Biochemist: The target is a lysozyme from Cyanobacteriota.

Target sequence: MQVSQNCLDLIKKWEGFSLNAYIDPVGIATIGYGSIRYPNGEKVRLGDRISERDAEGYLGFECKKIALEISKLIKVPVNQNQFDALVSFSYVRLVG

Starting minibinder: SRKLSKEEYKELVERSRFFKNEEKDVPDLSEVIKIPFKIMAERLGVPRAMEILRAYREVAKDDPEMAKLLEEAEKFLEEYKKVEEKREAEEQ

Backbone model:
């Protein structure tokens, strides 16, 4: 099962877009739509910049990784809303 | 702000209600709810995963079924923390 666009859109709304890397409130270098690692495994660094298109790609990649992990761990059928909830919940980094 | 508001976390809690076994044979939901927190601990470390879990418990405190599931997830993270501490000590 794959994440839906609704899931990705919700995460984009929650995270917001950042062109420039910044240090989040707990000390993690962050960019784009909440990305802390690139698809090649490298950590985000201060001074990095990305386009919104690349940020969407990085979000999608990370959510696909999370979805694969969830698929390995979950042993029962779930509907799309339940699956999206697991992925979006797993992506959360901060609470206000 | 990059942080989710209390209202946004309430939306996540409502979405999580899809884990309830109301309409089908589903194994122990306590195992399903642990999955996101396991992934958080791997991505962010246990201290941050615990902080997020406790914020979620605050939002969900008026839902007894979800509160019980989150309590079980917290026990899981505490055990995960002990395993990590033991492994780190053995590497010294």
């Amino acid at each position: 099962m794959q994440v839906s666009q609704n899931c990705l859109d919700l995460i984009k709304k929650w995270e917001g877009f950042s062109l420039n890397a910044y240090i989040d409130p707990v000390g993690i270098a962050t960019i784009g739509y909440g990305s802390i690692r690139y698809p090649n495994g490298e950590k985000v660094r201060l001074g990095d910049r990305i386009s919104e298109r690349d940020a969407e790609g990085y979000l999608g990649f990370e959510c696909k990784k999370i979805a694969l992990e969830i698929s390995k761990l979950i042993k029962v059928p779930v509907n799309q809303n339940q699956f999206d909830a697991l992925v979006s919940f797993s992506y959360v980094r901060l609470v206000g | 702000s990059r942080k989710l508001s209390k209202e946004e976390y309430k939306e996540l809690v409502e979405r999580s209600r899809f884990f309830k076994n109301e309409e089908k044979d589903v194994p122990d939901l306590s195992e399903v709810i642990k999955i996101p927190f396991k992934i958080m601990a791997e991505r962010l470390g246990v201290p941050r995963a615990m902080e997020i879990l406790r914020a979620y418990r605050e939002v969900a405190k008026d839902d007894p079924e979800m509160a019980k599931l989150l309590e079980e997830a917290e026990k899981f993270l505490e055990e995960y923390k002990k395993v990590e501490e033991k492994r780190e000590a053995e590497e010294q």

Structural biologist: All the structures and outcomes here are computed, with each effect judged by comparing predicted interfaces rather than by measurement.

Biochemist: With F18Y/F37V, is predicted binding tightened or loosened?

Structural biologist: Loosened, by the look of it. In the starting design, binder Phe18 rests on target Gln82, and Phe37 on target Phe89. Tyrosine adds a hydroxyl to one ring, while valine removes the other ring altogether. The mutant has no reliable pose, and the two effects can't be separated. The starting sequence remains our working design.

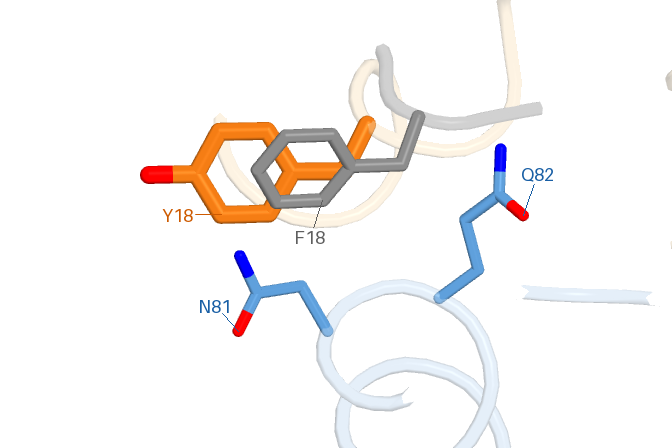
F18Y near target Asn81 and Gln82, with the old side chain in gray, the new one in orange and target residues in blue. Dashes in these pictures mark polar contacts in a single prediction; only those that persist from model to model count as bonds in the text.

Biochemist: Does F37I alone help or hurt in the prediction?

Structural biologist: It hurts, and the model can't place the binder with confidence. Isoleucine is still hydrophobic but, like valine, lacks a flat aromatic face, which may be what suits target Phe89.

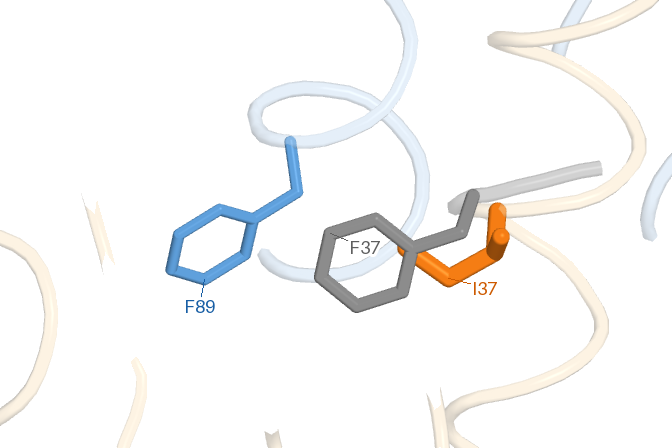
F37I beside target Phe89.

Biochemist: True or false: K3I/Y9V/R48F would boost the computed affinity.

Structural biologist: False; it drops sharply, leaving no dependable pose. Binder Lys3 lies against target Pro25 and the stretch from Leu94 to Gly96. Tyr9 touches target Val92 and Val95 and hydrogen-bonds to the Leu94 backbone, while Arg48 touches target Val26 and bonds to the Arg93 backbone. The new side chains can't donate hydrogen bonds, a plausible cost, though no single mutation can be blamed.

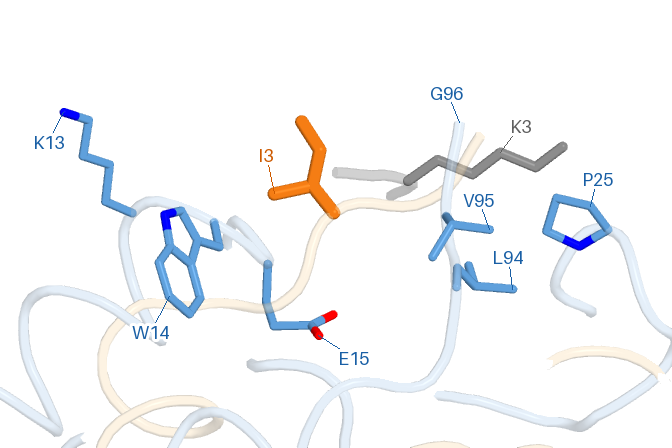
K3I, laid onto the earlier pose, near target Pro25, Leu94, Val95 and Gly96.

Biochemist: Would L4V/R43K/I52H be preferred over the working design?

Structural biologist: No, the working design is predicted to bind far better. Its Leu4 contacts target Trp14 and Val92, and its Ile52 contacts target Val92, Arg93 and Val95. Its Arg43 forms a salt bridge with target Glu62 and hydrogen-bonds to the backbone of Ser90 and Tyr91. Lysine keeps the charge without arginine's branched set of donors, valine shortens the reach and histidine adds polarity. Any of these could matter, and the mutant's pose is too uncertain to tell.

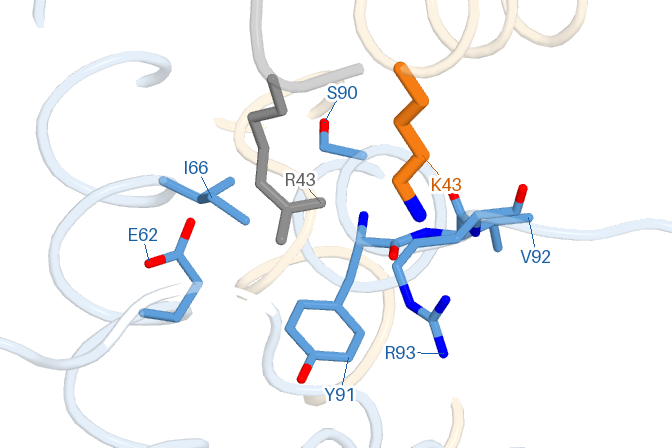
R43K, laid onto the earlier pose, near target Glu62, Ile66, Ser90 and Tyr91.

Biochemist: Is F18Q predicted to be the better binder?

Structural biologist: No, it's predicted to be much worse, with no credible docking. An amide might seem a natural partner for target Gln82, yet this lone mutation suggests that the nonpolar ring matters. Its modest contact in the starting design doesn't explain so large a loss.

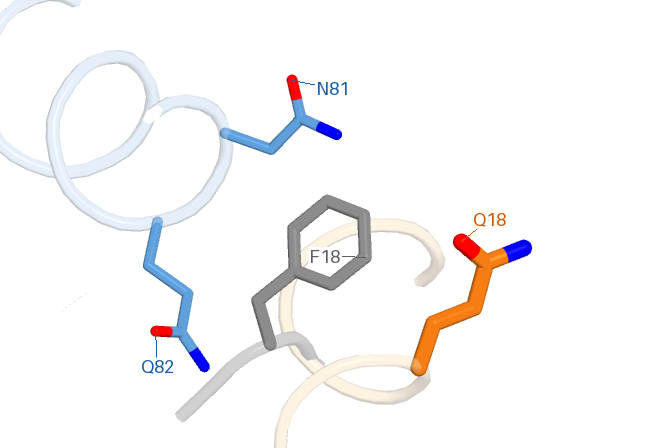
F18Q, laid onto the earlier pose, near target Asn81 and Gln82.

Biochemist: Would M40V disrupt binding in the model?

Structural biologist: Yes, modelled binding suffers. Binder Met40 reaches target Phe89 and Ser90, whereas the shorter, branched valine keeps only Ser90. Binder Leu44 picks up target Ile28 and Ile36, but other contacts go: Pro36 with target Ser90, Ile52 with target Arg93, and Arg43's hydrogen bond to target Tyr91. Methionine's flexible length probably helps seat this helix.

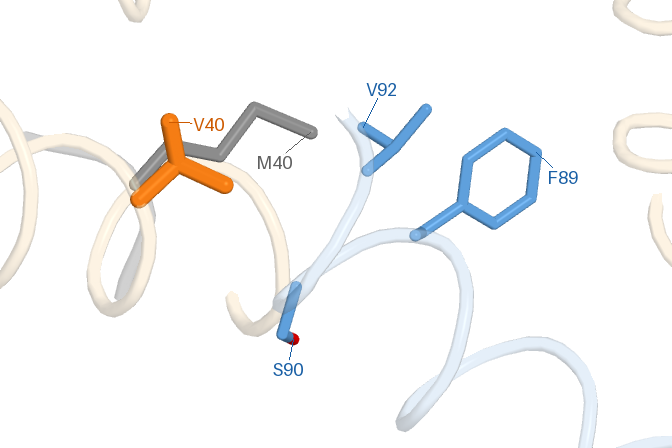
M40V beside target Phe89, Ser90 and Val92.

Biochemist: Does P36L tighten or loosen the predicted binding?

Structural biologist: It loosens it considerably, and no convincing pose emerges. Binder Pro36 nestles among target Leu86, Phe89 and Ser90. Leucine is nonpolar too, so I infer that proline's compact shape, or the way it constrains the backbone, counts for more than hydrophobicity alone.

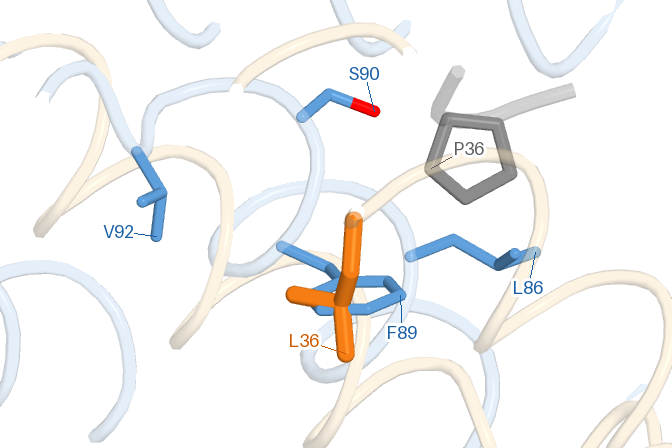
P36L, laid onto the earlier pose, among target Leu86, Phe89 and Ser90.

Biochemist: Is F18T/P27A/I52F expected to help or hurt?

Structural biologist: To hurt, badly. The binder loses the ring beside target Gln82, trims the loop proline touching target Val76, and puts a bulkier group where Ile52 meets target Val92, Arg93 and Val95. The resulting pose can't be trusted. Losing Phe18 could be enough, given F18Q, but this mutant doesn't isolate it.

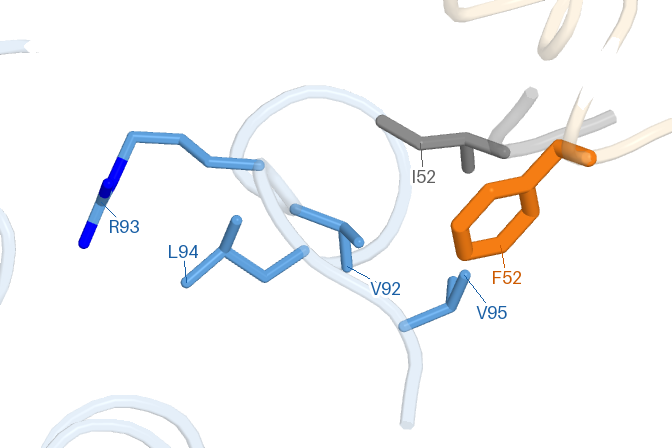
I52F, laid onto the earlier pose, near target Val92, Arg93, Leu94 and Val95.

Biochemist: True or false: F19H would raise the predicted affinity.

Structural biologist: False; predicted affinity falls. Binder Phe19 sits against target Leu86, while histidine merely grazes target Gln82. Binder Arg43 also loses its hydrogen bond to the target's Tyr91 backbone. A smaller, more polar ring is presumably a poorer partner for leucine.

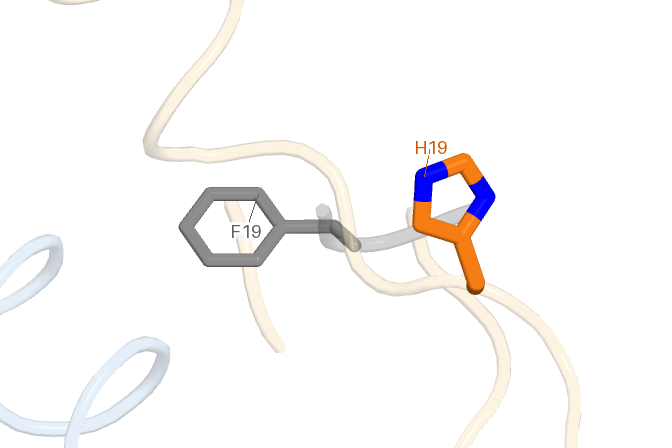
F19H, with the old binder laid onto the new pose and no target residue near enough to be drawn.

Biochemist: Would the model prefer P36A/R43Y to the working design?

Structural biologist: No, it favors the working design by a wide margin and finds no firm placement for the mutant. Alanine offers less surface to target Leu86, Phe89 and Ser90, and tyrosine can't form a salt bridge with target Glu62. Both are plausible losses, in unknown proportions.

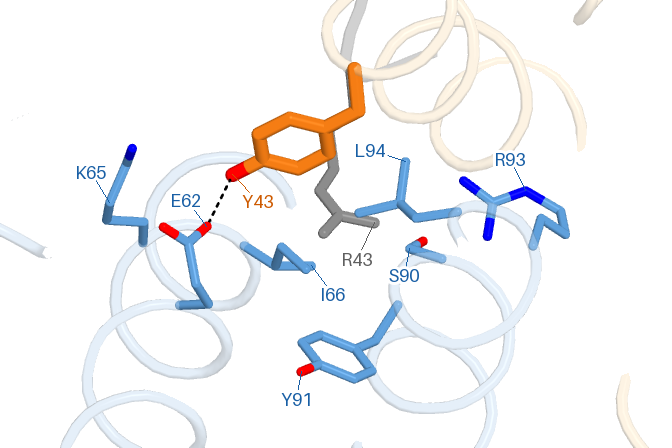
R43Y near target Glu62, Ile66, Ser90 and Tyr91.

Biochemist: Is P36R/I52T predicted to bind better?

Structural biologist: No, far worse, and its position on the target is unresolved. Arginine brings a long, charged side chain to the site by target Leu86 and Phe89, while threonine offers a smaller, more polar surface to target Val92 and Val95. Either could spoil hydrophobic packing.

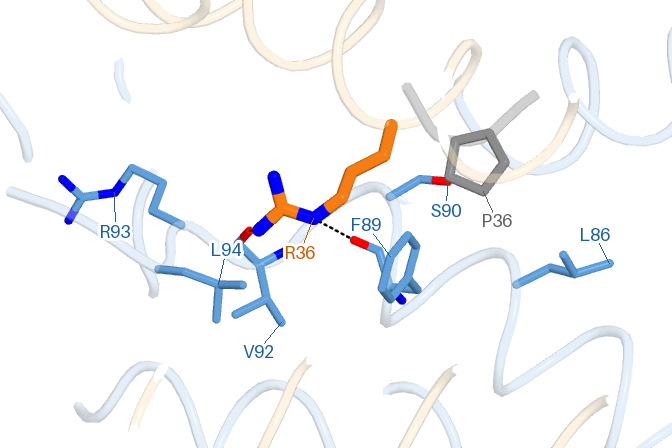
P36R near target Leu86, Phe89, Ser90 and Val92.

Biochemist: Would V26I disrupt the modelled binding?

Structural biologist: No, it's predicted to enhance it. The binder's loop residue Val26 only brushes target Val76, whereas isoleucine settles against target Gln82. The extra carbon seems to give it enough reach for a steady contact while preserving the branched, nonpolar character. This mutant becomes the working design.

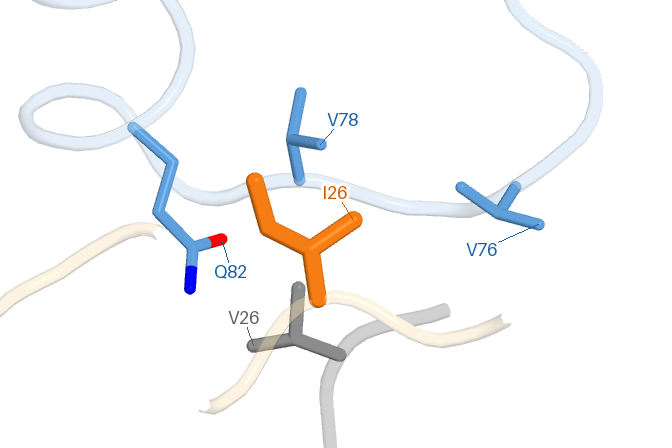
V26I near target Val76, Val78 and Gln82, with the old binder laid onto the new pose.

Biochemist: Now add E23L/E31K/L44A. Is predicted binding tighter or looser?

Structural biologist: Tighter, it appears. Binder Glu23 makes no lasting contact, but leucine there meets target Gln82, Ala85 and Leu86, a largely nonpolar patch. Position 31 has no steady partner with either charge, and Ala44 gives up Leu44's contact with target Arg93.

Elsewhere, binder Phe19 and Glu22 gain target Ala85, and Ile33 gains target Phe89. Binder Arg43 loses its hydrogen bond to target Ser90, and Ile52 leaves target Val92. Leu23 is the likeliest contributor, though it isn't tested alone. All three mutations carry forward.

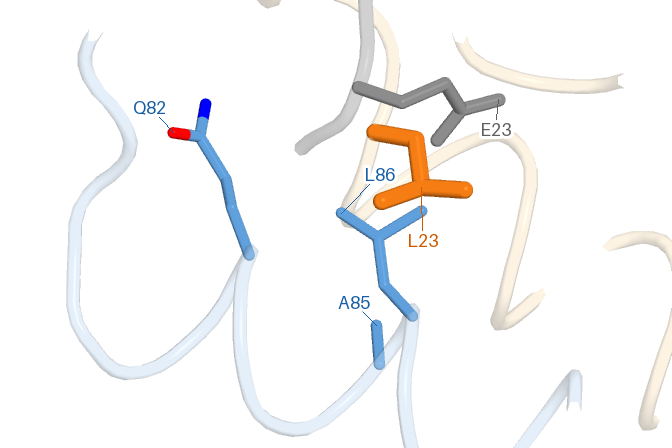
E23L beside target Gln82, Ala85 and Leu86.

Biochemist: Does E42K help or hurt the computed binding?

Structural biologist: Neither. Binder Glu42 sits near the like-charged target Glu69, and lysine turns that into a salt bridge. Binder Ala55 also gains target Leu94. However, binder Arg15, Lys38 and Ile39 lose touch with target Val92, Leu73 and Glu69, respectively. Those losses may cancel the gain, or the bridge may be worth little in competition with water. The working design keeps Glu42.

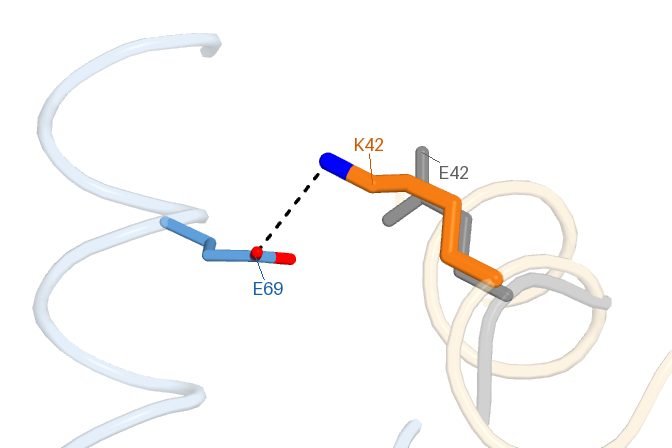
E42K beside target Glu69.

Biochemist: True or false: P27R/R48M would boost the expected affinity.

Structural biologist: True, expected affinity rises. Arginine at binder position 27 touches target Val76, just as proline does. In the working design, Arg48 lies on target Val26 and Ile28 but is now close to the positive charge of target Arg93. Methionine keeps those nonpolar partners and packs against Arg93 as well. Relieving the repulsion is a reasonable explanation, although Arg27 may contribute. Both mutations join the working design.

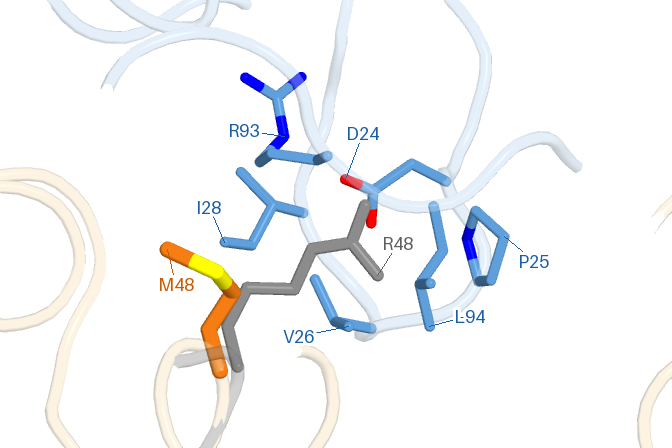
R48M near target Val26, Ile28 and Arg93.

Biochemist: Would R2I/D25L/I39V be preferred for engaging the target?

Structural biologist: No, the working design is predicted to be much stronger. At binder position 2, isoleucine trades target Pro25 for target Val26 and Leu94. Position 25 only skims target Gln82, before and after. Binder Ile39 spans target Ile66, Glu69, Ile70 and Ser90, and the shorter valine loses Ile70. That may leave a hydrophobic gap, but these contacts don't fully account for so steep a decline.

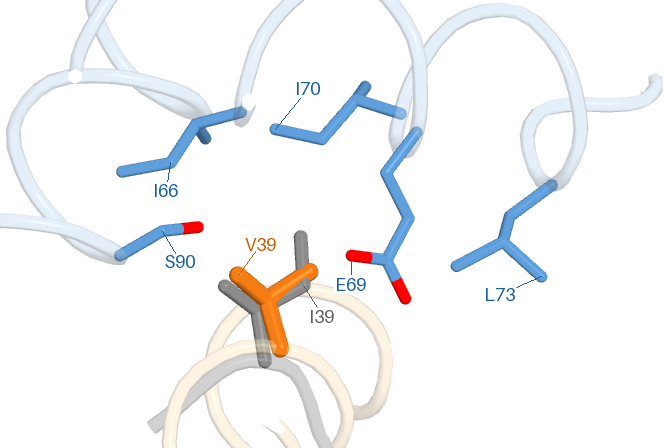
I39V among target Ile66, Glu69, Ile70 and Ser90.

Biochemist: Is I26N predicted to be the better binder?

Structural biologist: No, it's predicted to be worse. Binder Ile26 now lies against target Val78 and Gln82. Asparagine instead hydrogen-bonds to the target's Pro77 backbone, and binder Asp28 replaces Arg27 against target Val76. Binder Leu23 also loses target Ala85 and Leu86. Together with V26I, this suggests that nonpolar bulk here is worth more than a hydrogen bond.

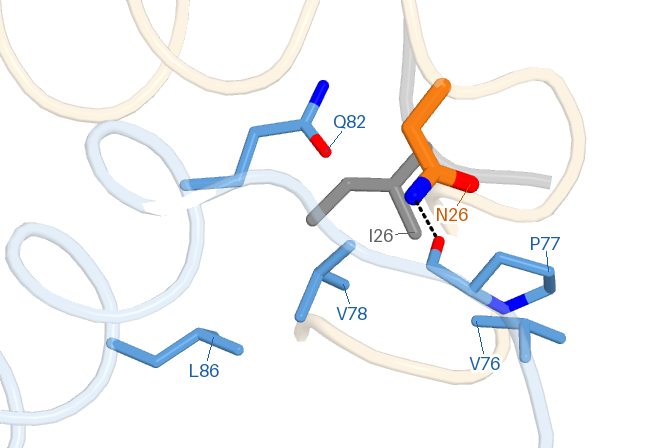
I26N near target Val76, Pro77, Val78 and Gln82.

Biochemist: Would L23Q/P36M/I39R disrupt binding?

Structural biologist: Yes, predicted binding weakens, and the binder adopts a different pose. Gln23 holds none of leucine's contacts with target Gln82, Ala85 and Leu86. Met36 touches target Ala85 and Phe89, leaving Leu86 and Ser90. Arg39 abandons the site by target Ile66 and Ile70 for Phe89. Added polarity and bulk probably unsettle the fit, but the shift prevents assigning individual effects.

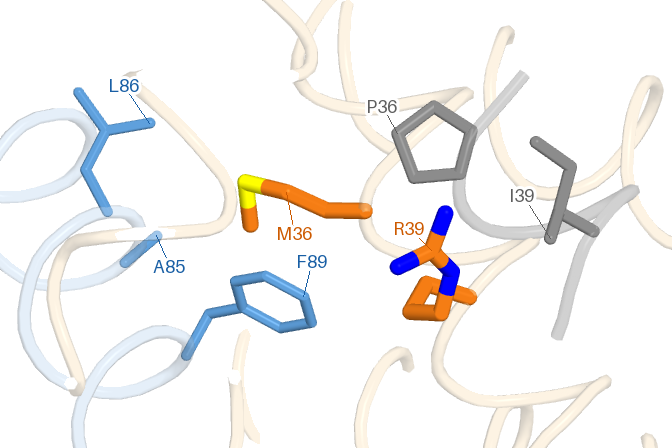
P36M and I39R near target Ala85, Leu86 and Phe89, with the old binder laid onto the new pose.

Biochemist: Which design is best overall?

Structural biologist: The one carrying E23L/V26I/P27R/E31K/L44A/R48M. It is predicted to bind far better than the starting design, with a confidently modelled interface.

Final sequence: SRKLSKEEYKELVERSRFFKNELKDIRDLSKVIKIPFKIMAERAGVPMAMEILRAYREVAKDDPEMAKLLEEAEKFLEEYKKVEEKREAEEQ

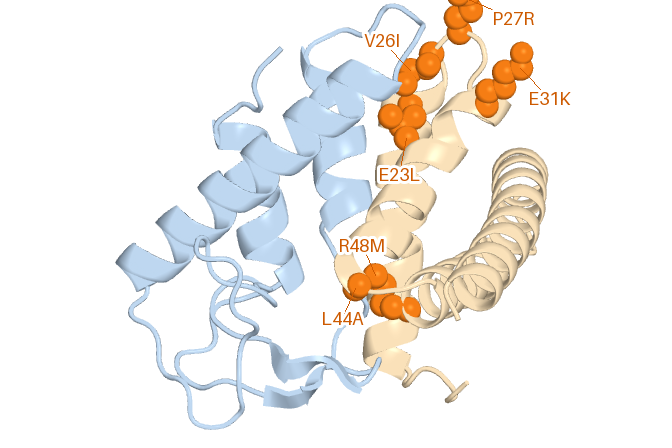
The final complex, with the target in pale blue, the binder in pale orange and side chains that differ from the start as orange spheres.

Biochemist: What does this target want from a binder?

Structural biologist: The predictions favor close nonpolar packing around target Ala85, Leu86, Phe89 and Ser90. On the binder, that means compact Pro36, aromatic Phe37 and long, flexible Met40, with Ile39 reaching target Ile66 and Ile70. They also favor phenylalanine at binder positions 18 and 19. In the final model both rings meet target Trp14, with Phe18 also on Leu10 and Phe19 on Ala85, Ser88 and Phe89.

Binder Ile26 extends the interface to target Val78 and Gln82, and Leu23 appears to reinforce it. Binder Arg43 pairs with target Glu62, while neutral Met48 and Ile52 pack against target Arg93. The evidence for positions 23, 39, 43, 48 and 52 is less direct, since they change only in combination with others.

The predictions argue against replacing Pro36, shortening Met40, removing the ring at position 37, or putting polar side chains at positions 18, 19 and 26. They give no reward for a new salt bridge or hydrogen bond that comes at the expense of existing packing.